The target is 2-(S)-hydroxypropyl-CoM dehydrogenase from Planctomycetia: MSNQIHNHVLVIGGSHGISLELVRILSARDCQITAISRSQGELADDDLSGKGIRHIECDVVNGDLSKIELPNSLTGFVYCPGSIRLGPVKSAKPELLREDFELNVVGAMKCFQAAIPALRQSGSGSAVFFSTVAVNHGIAMHSYVAAAKGALQALAKTWAAELAPKIRVNCIAPALTETPLSANLLSTDEKKKTMAEKYPMGRYGTANDIAEMAAFLLSQRSRWITGQTIGVDGGMSGIVPL

The starting design is a 67-residue, three-helix minibinder: SNEETMEEYLEILKELLEKAKSEDLKEQIRWAIELAEELLENNEVTEKAIFSMFNIIEAIMYQIDQE

A model of the two together, with the target as the first chain:
Amino acid sequence: MSNQIHNHVLVIGGSHGISLELVRILSARDCQITAISRSQGELADDDLSGKGIRHIECDVVNGDLSKIELPNSLTGFVYCPGSIRLGPVKSAKPELLREDFELNVVGAMKCFQAAIPALRQSGSGSAVFFSTVAVNHGIAMHSYVAAAKGALQALAKTWAAELAPKIRVNCIAPALTETPLSANLLSTDEKKKTMAEKYPMGRYGTANDIAEMAAFLLSQRSRWITGQTIGVDGGMSGIVPL
Amino acid sequence: SNEETMEEYLEILKELLEKAKSEDLKEQIRWAIELAEELLENNEVTEKAIFSMFNIIEAIMYQIDQE
């Protein structure tokens, strides 16, 4: 067994968005996938339905994770649930902050804790969490998500320190806009161009752009990377182009 | 100019307000509109203001996509 790696990734989420694209990438690379979410969503789509993806229905915030039989061995774990809610500081409500914290932080911790024995069993586990550019850059009206993702980012670094070398732990800080910018959301090509031009790379990111980084961090090709938060945002948060 | 960009963002926010379904999200969009209008009125449309409003618009569009 020492020379055999069984690629099995636990995806919290997977029913839509970036996490669904990640499932498609991993599935195309012969990775075994277990997905946990409240509903199957697009995991039931024709391109995935014959791929042997195991779906477990659970509300990770309110459900009892101790009742779920997880795989005995995992090479990867990714926590995709999250929320974004805006409000200026003078109107922000503490109870809504608590709600964001439950989903973005406590849910992530509960799910990760449950997965640690299986991640350790593989001998080469990798965990990926999602942060936001709002953690390191003051962005107006981002009280809830900045606080929750800041906490999660700090926890991920602590977990990386405790679990090295057997389990790596990294974050992605995405700036994903492609799906919301479909023709149904904006009325003109000029408005779409205005938004796209803010990215130094000259285009919107896609779910695939983010999911490819997640797949890389979950794989052995990133075996020297732990404790990092990696921005995947077309350069938007980190550079000012000429 | 930055002012031209912020005017375009304001137009986008007004369109997004019409597309949003929940009153909670509409309230968020109205706050963003008020911020954009205040920045324009006070001649405070800096590069940082553009950066903030861009990210606010992205967060709103993400939420609309989830409705």

The site on the target spans loops and helices. Ile84, Leu86, Ile139, Met141, Leu185, Leu186, Met195 and Met236 offer hydrophobic surface, while Arg85, Lys191 and Lys198 add positive charge. Every structure and outcome here is computed, and nothing is measured. Each step modifies the parent, the best design so far.

Step 1 combines Glu11Asp, Ile12Ser and Ile50Lys. Binder Glu11 grazes target Lys191, Ile12 rests on target Leu186, Lys191 and Met195, and Ile50 meets target Lys198. Would binding suffer?

Result: No, it is predicted to hold steady, and the parent stays. Ser12 gives up most of its packing and Lys50 sits near a like charge, so both positions seem tolerant.

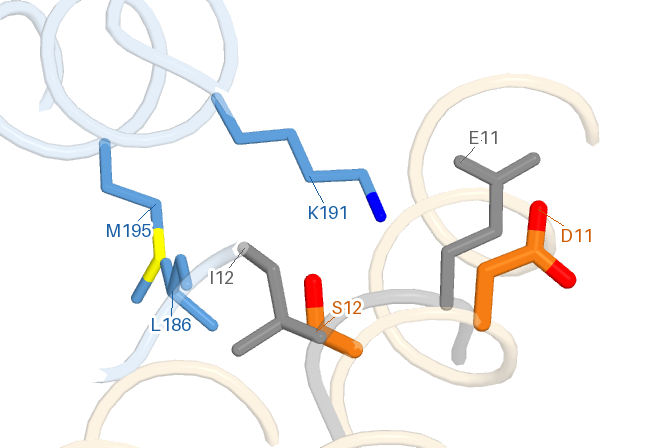
Ile12Ser and Glu11Asp, with old side chains gray, new ones orange, and target Leu186, Lys191 and Met195 blue. Throughout, dashed lines are the polar contacts of just the one model drawn; only those that persist from model to model count as bonds in the text.

Step 2 pairs Ala32Leu with Glu47Gln. Ala32, on the second helix, brushes target Met141, while Glu47 has no steady partner. Would skipping this pair mean missing a better binder?

Result: No, predicted binding declines. Leu32 packs against Met141, but binder Trp31 loses target Gly87 and Pro88, and Gln28 loses its hydrogen bond to target Leu86. The added bulk may displace the helix.

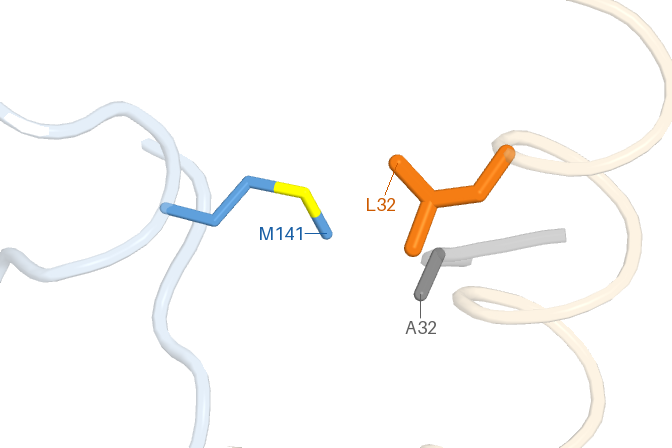
Ala32Leu beside target Met141.

Step 3 makes Glu8Asn, Ile57Tyr and Met61Phe. Glu8 hydrogen-bonds to target Thr194, Ile57 touches target Met195, and Met61 lies on target Leu185 and Leu186. Is binding strengthened, weakened or preserved?

Result: Weakened, by this estimate. Both rings find contacts, but Asn8 loses the hydrogen bond and binder Glu15 loses its bonds to target Ser187. The rings may crowd this patch.

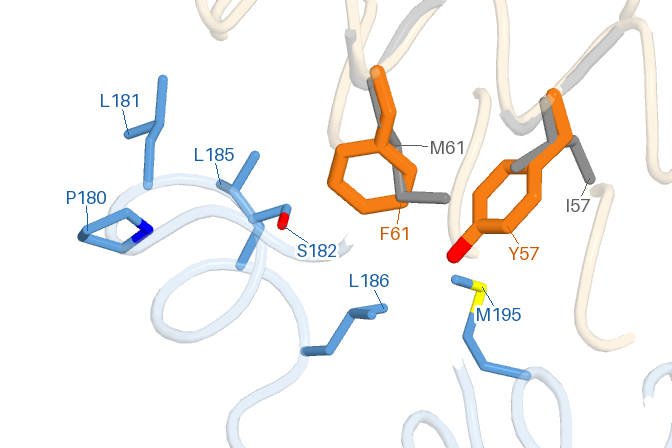
Met61Phe and Ile57Tyr near target Ser182, Leu185, Leu186 and Met195.

Step 4 brings Glu8Ile and Gln66Arg, replacing the first helix's hydrogen bond to target Thr194 and a glancing contact with target His16. What is the predicted consequence?

Result: Improvement. This becomes the parent. Ile8 packs against target Lys191 and Thr194, and binder Asp24 gains a salt bridge to target Arg85. Arg66 has no steady contact, so hydrophobic packing at position 8 is the likelier cause, though neither change is tested alone.

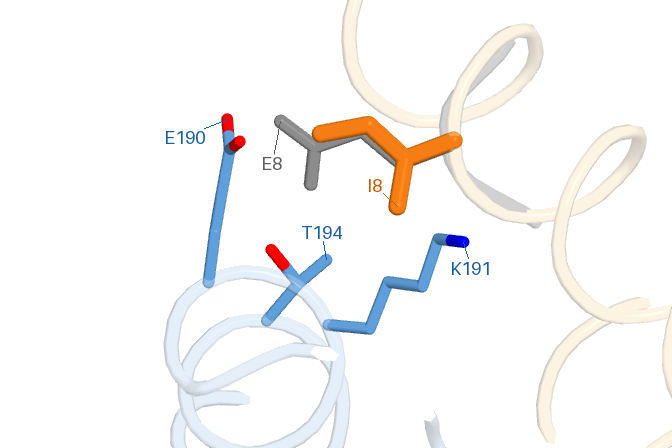
Glu8Ile with target Glu190, Lys191 and Thr194.

Step 5 alters the third helix with Glu47Asp, Ile50Tyr and Ile56Ala. Glu47 grazes target Lys198, Ile50 packs against it, and Ile56 covers target Ala140 and Met141. Does this improve, impair or maintain binding?

Result: It likely impairs it, as modelled. Ala56 touches target Leu86 instead, and binder Trp31 also loses Met141. Asp47 and Tyr50 make little or no contact. Alanine may be too small for this hydrophobic spot.

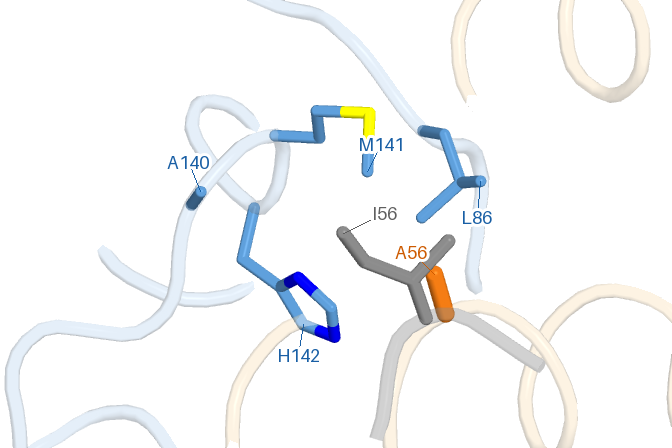
Ile56Ala among target Leu86, Ala140 and Met141.

Step 6 tries Leu16Ile and Ala32Met. In the parent, Leu16 rests on target Leu185 and Ala32 on target Met141. Would this count as affinity maturation?

Result: No, predicted affinity erodes sharply. Ile16 only skims Leu185, and although Met32 keeps Met141, binder Trp31 loses target Ser91. As in step 2, a larger residue at 32 seems to disturb its neighbor.

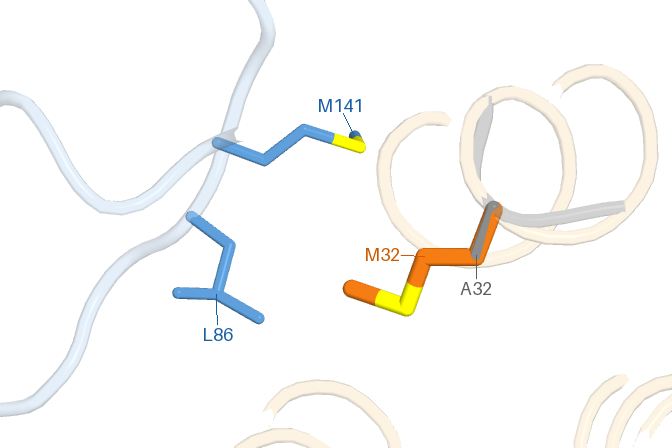
Ala32Met with target Leu86 and Met141.

Step 7 combines Ile8Val, Tyr9Lys and Glu58Leu. Ile8 touches target Lys191 and Thr194, Tyr9 lies on target Thr194 and Met195, and Glu58 hydrogen-bonds to target Tyr199 and Tyr204. Would these changes hurt binding?

Result: Yes, binding is predicted to suffer. Val8 keeps its partners, but Lys9 hardly reaches its own. Leu58 still packs yet cannot hydrogen-bond to the tyrosines. Either loss could be responsible.

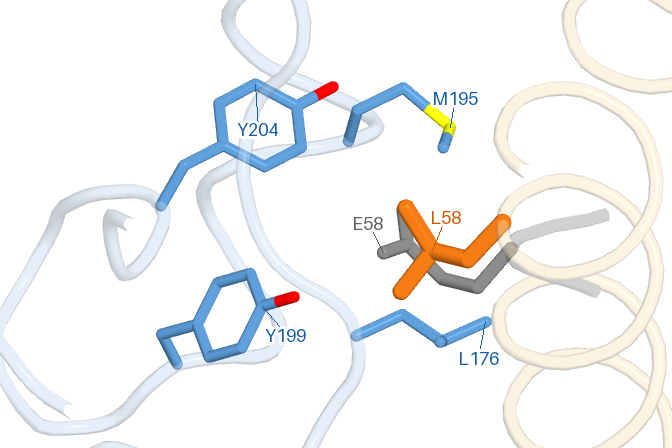
Glu58Leu near target Leu176, Met195, Tyr199 and Tyr204.

Step 8 pairs Gln28Arg with Tyr62Met. Gln28 packs against target Leu86 and hydrogen-bonds to its backbone, while Tyr62 contacts target Ile84 and Leu176. Would dropping this variant forfeit a better binder?

Result: No, predicted binding falls steeply. Both new residues keep those partners, but the bridge from binder Asp24 to target Arg85 disappears. A second positive charge may be unwelcome there, and methionine may replace the ring poorly.

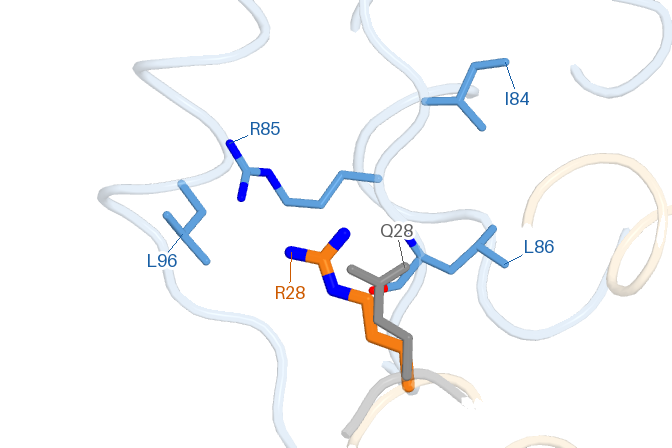
Gln28Arg beside target Ile84, Arg85 and Leu86.

Step 9 makes Lys19His, Ala32Ile and Met61Phe. Lys19 hydrogen-bonds to the backbone of target Asn184 and Leu185, Ala32 meets target Met141, and Met61 touches target Ser182, Leu185 and Leu186. What is the best estimate: stronger, weaker or unchanged binding?

Result: Much weaker, by this estimate. His19 loses the hydrogen bonds and Ile32 only brushes the target, while Phe61 keeps its partners. Histidine probably lacks the reach of lysine.

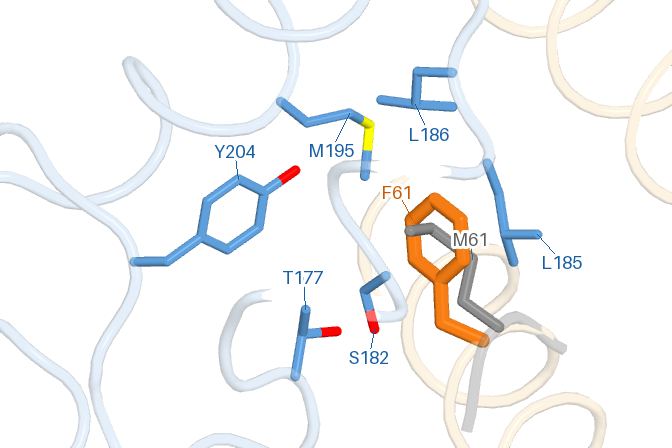
Met61Phe with target Ser182, Leu185 and Leu186.

Step 10 introduces Phe51Val, Ile56Lys and Ala59Arg. Phe51 nestles among target His137, Ile139, Met236 and Ser237, Ile56 covers target Ala140 and Met141, and Ala59 faces target Leu86. Which word describes the predicted effect?

Result: Decline, and a large one. No reliable bound arrangement emerges, so the new contacts are unknown. Shrinking the ring while pushing two long, charged side chains into hydrophobic surface is a plausible cause.

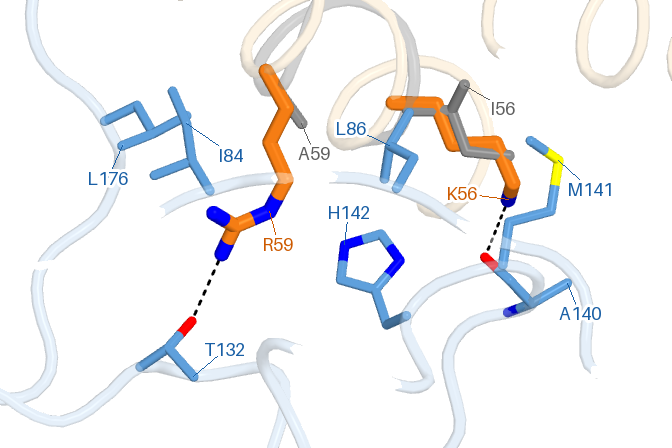
Ala59Arg and Ile56Lys with target Ile84, Leu86, Ala140 and Met141.

Step 11 tries Glu15Lys and Gln63Glu. Glu15 hydrogen-bonds to target Ser187 and forms a salt bridge with target Lys191, and Gln63 leans on target Ile84. Is binding likely improved, impaired or maintained?

Result: Impaired, the prediction says. Glu63 gains a hydrogen bond to the Ile84 backbone, but Lys15 loses the Ser187 bonds and puts a like charge beside Lys191. The charge reversal probably outweighs the gain.

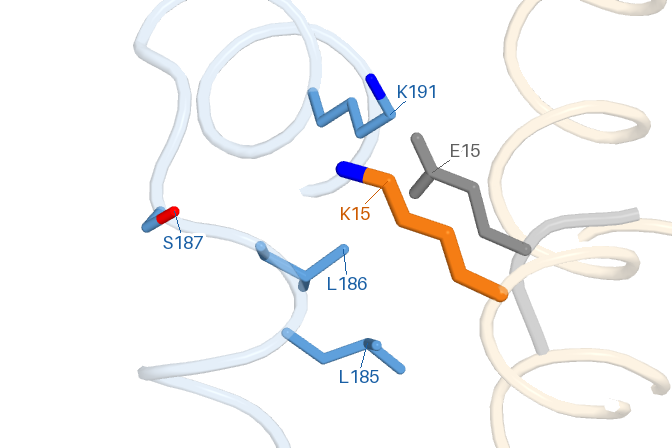
Glu15Lys near target Leu185, Ser187 and Lys191.

Step 12 applies Ile8Met and Tyr9Phe to neighbors that together cover target Lys191, Thr194 and Met195. Does this mature affinity?

Result: No, predicted affinity stays flat, and the parent is kept. Met8 also reaches target Glu190, while Phe9 trades Thr194 for target Lys198. Similar hydrophobic side chains seem interchangeable here.

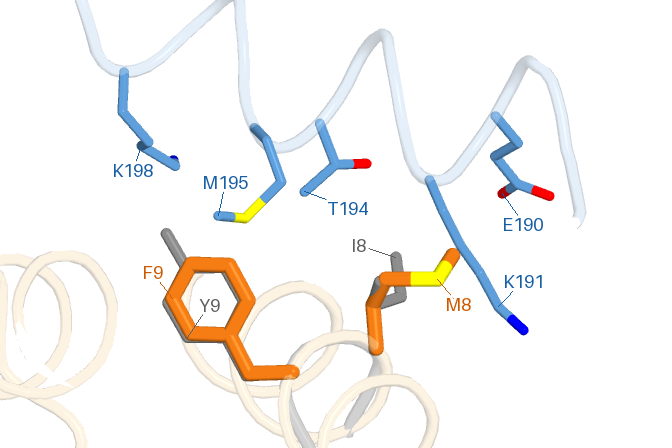
Ile8Met and Tyr9Phe along target Glu190, Lys191, Thr194, Met195 and Lys198.

Step 13 combines Gln28Arg with Ile64Leu. Gln28 holds the backbone of target Leu86, and Ile64 touches target Leu185. If both were changed, would binding suffer?

Result: Yes, predicted binding suffers badly. Both contacts survive, but Arg28 presses close to target Arg85. Repulsion would fit step 8 too, although Leu64 may share the blame.

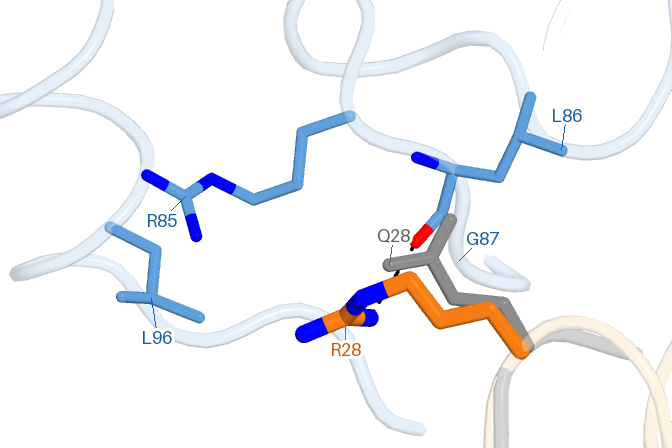
Gln28Arg with target Arg85, Leu86 and Gly87.

Step 14 pairs Tyr9Phe with Asp65Ala. Tyr9 lies on target Thr194 and Met195, and Asp65 on target Leu181. Would leaving this out mean missing a better binder?

Result: No, it is predicted to bind about the same, so the parent stands. The contacts persist, suggesting that neither the hydroxyl at 9 nor the charge at 65 matters much.

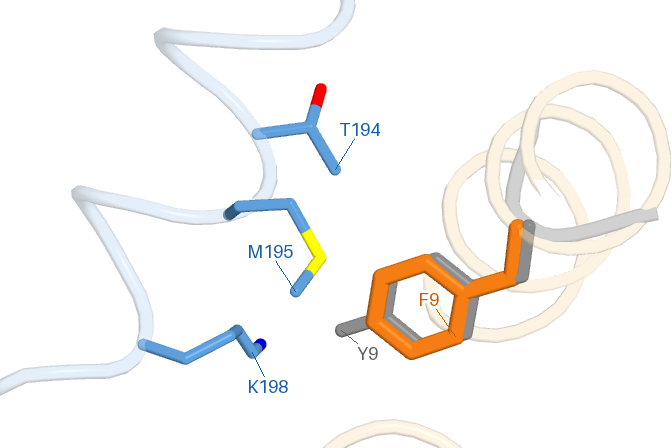
Tyr9Phe beside target Thr194, Met195 and Lys198.

Step 15 makes Ala32Thr, Ile50Gln and Asn55Leu. Ala32 meets target Met141, Ile50 meets target Lys198, and Asn55 touches target Ile139 and Met236. Does this strengthen, weaken or preserve binding?

Result: It weakens predicted binding. Leu55 keeps its partners, but Thr32 and Gln50 barely reach theirs. Since position 50 tolerates lysine, the loss of alanine at 32 is a likelier suspect.

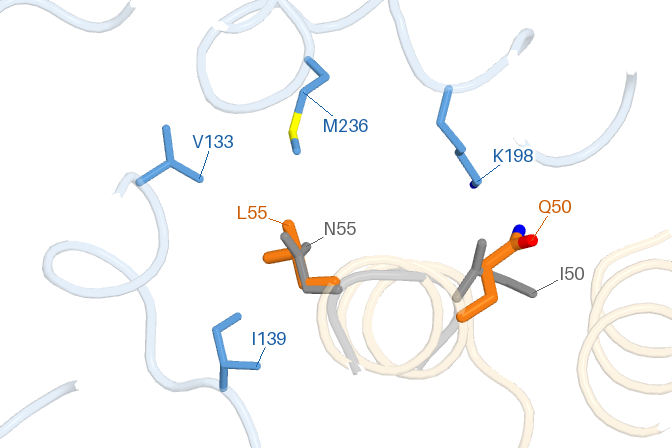
Asn55Leu and Ile50Gln near target Ile139, Lys198 and Met236.

Step 16 brings Ile8Arg, Gln28Asp and Phe51Thr, one on each helix. Ile8 lies on target Lys191 and Thr194, Gln28 bonds to target Leu86, and Phe51 fills the patch around target Ile139 and Met236. What is the expected effect?

Result: Decline, by a wide margin. Arg8 leaves Lys191, Asp28 loses the backbone bond, and Thr51 swaps the ring's packing for a hydrogen bond to target Lys198. All three losses may contribute.

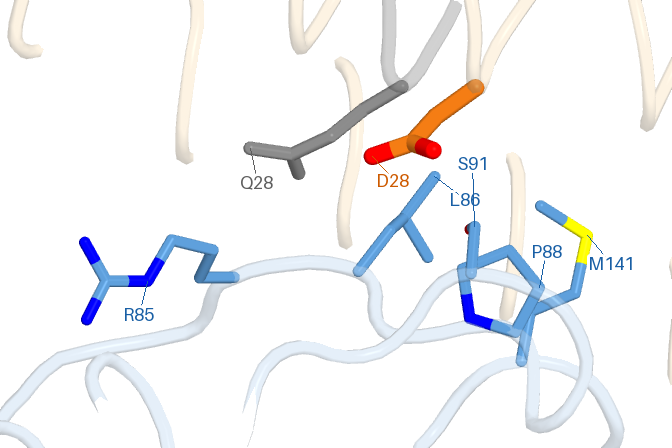
Gln28Asp with target Arg85, Leu86 and Pro88.

Step 17 tries Phe54Glu, Glu58Arg and Ile64Val. Phe54 sits among target Met195, Lys198, Tyr199 and Met236, Glu58 bonds to target Tyr199 and Tyr204, and Ile64 touches target Leu185. Should binding improve, worsen or hold?

Result: It is predicted to worsen greatly. Glu54 hydrogen-bonds to Tyr199 but loses Met195 and Lys198, Arg58 loses the tyrosine bonds, and Val64 shifts to target Leu181. Binder Ile12 also leaves Met195, suggesting that packing around this methionine unravels.

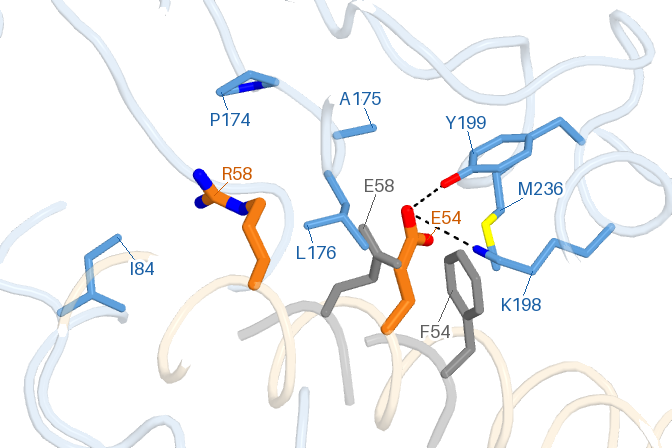
Phe54Glu and Glu58Arg among target Leu176, Lys198, Tyr199 and Met236.

Step 18 combines Asp24Glu, Ile50Val and Ser52Asp. Asp24 bridges to target Arg85, Ile50 rests on target Lys198, and Ser52 skims the target loop from Gly138 to Ala140. Would this be an affinity-maturing set?

Result: Yes, predicted affinity matures, and this becomes the parent. Glu24 keeps the bridge and Val50 eases away from Lys198. Asp52 packs against target Ile139 and Ala140, and binder Lys48 gains a hydrogen bond to the Gly138 backbone. A closer hold on that loop may explain the gain, though no change is isolated.

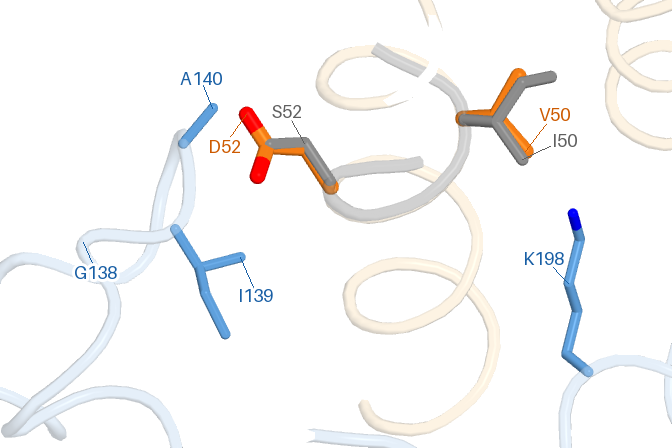
Ser52Asp and Ile50Val with target Gly138, Ile139, Ala140 and Lys198.

The best design overall carries Glu8Ile, Asp24Glu, Ile50Val, Ser52Asp and Gln66Arg: SNEETMEIYLEILKELLEKAKSEELKEQIRWAIELAEELLENNEVTEKAVFDMFNIIEAIMYQIDRE

It is predicted to bind far better than the start, with a confidently modelled interface.

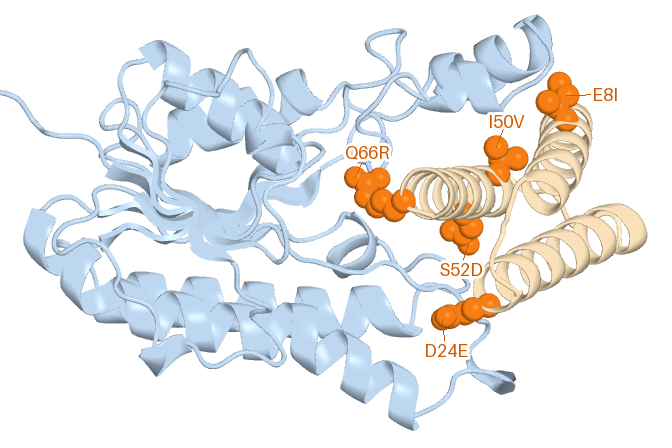
The final complex, with the target pale blue, the binder pale orange and side chains that differ from the start as orange spheres.

What does this target want? Because the changes come in groups, the lessons for single positions are inferences. The predictions favor a hydrophobic center on the binder's third helix: aromatic Phe51 and Phe54 against target Met236, Ile56 on target Met141, small Ala59 on target Leu86, and flexible Met61 on target Leu185 and Leu186. They also favor isoleucine or methionine at binder position 8, an aromatic ring at 9, and alanine at 32 beside Trp31.

Around that packing, they favor well-matched polar pairs, given here binder first: Glu15 with Ser187 and Lys191, Lys19 with the Asn184 and Leu185 backbone, an acid at 24 with Arg85, Gln28 with the Leu86 backbone, and Glu58 with Tyr199. Binder Lys48 and Asp52 appear to help along the target's Gly138 loop, while positions 11, 12, 50 and 65 leave some freedom. The predictions argue against enlarging position 32, removing the rings at 51 and 54, burying charges at 56 and 59, and placing positive side chains next to target Arg85 or Lys191.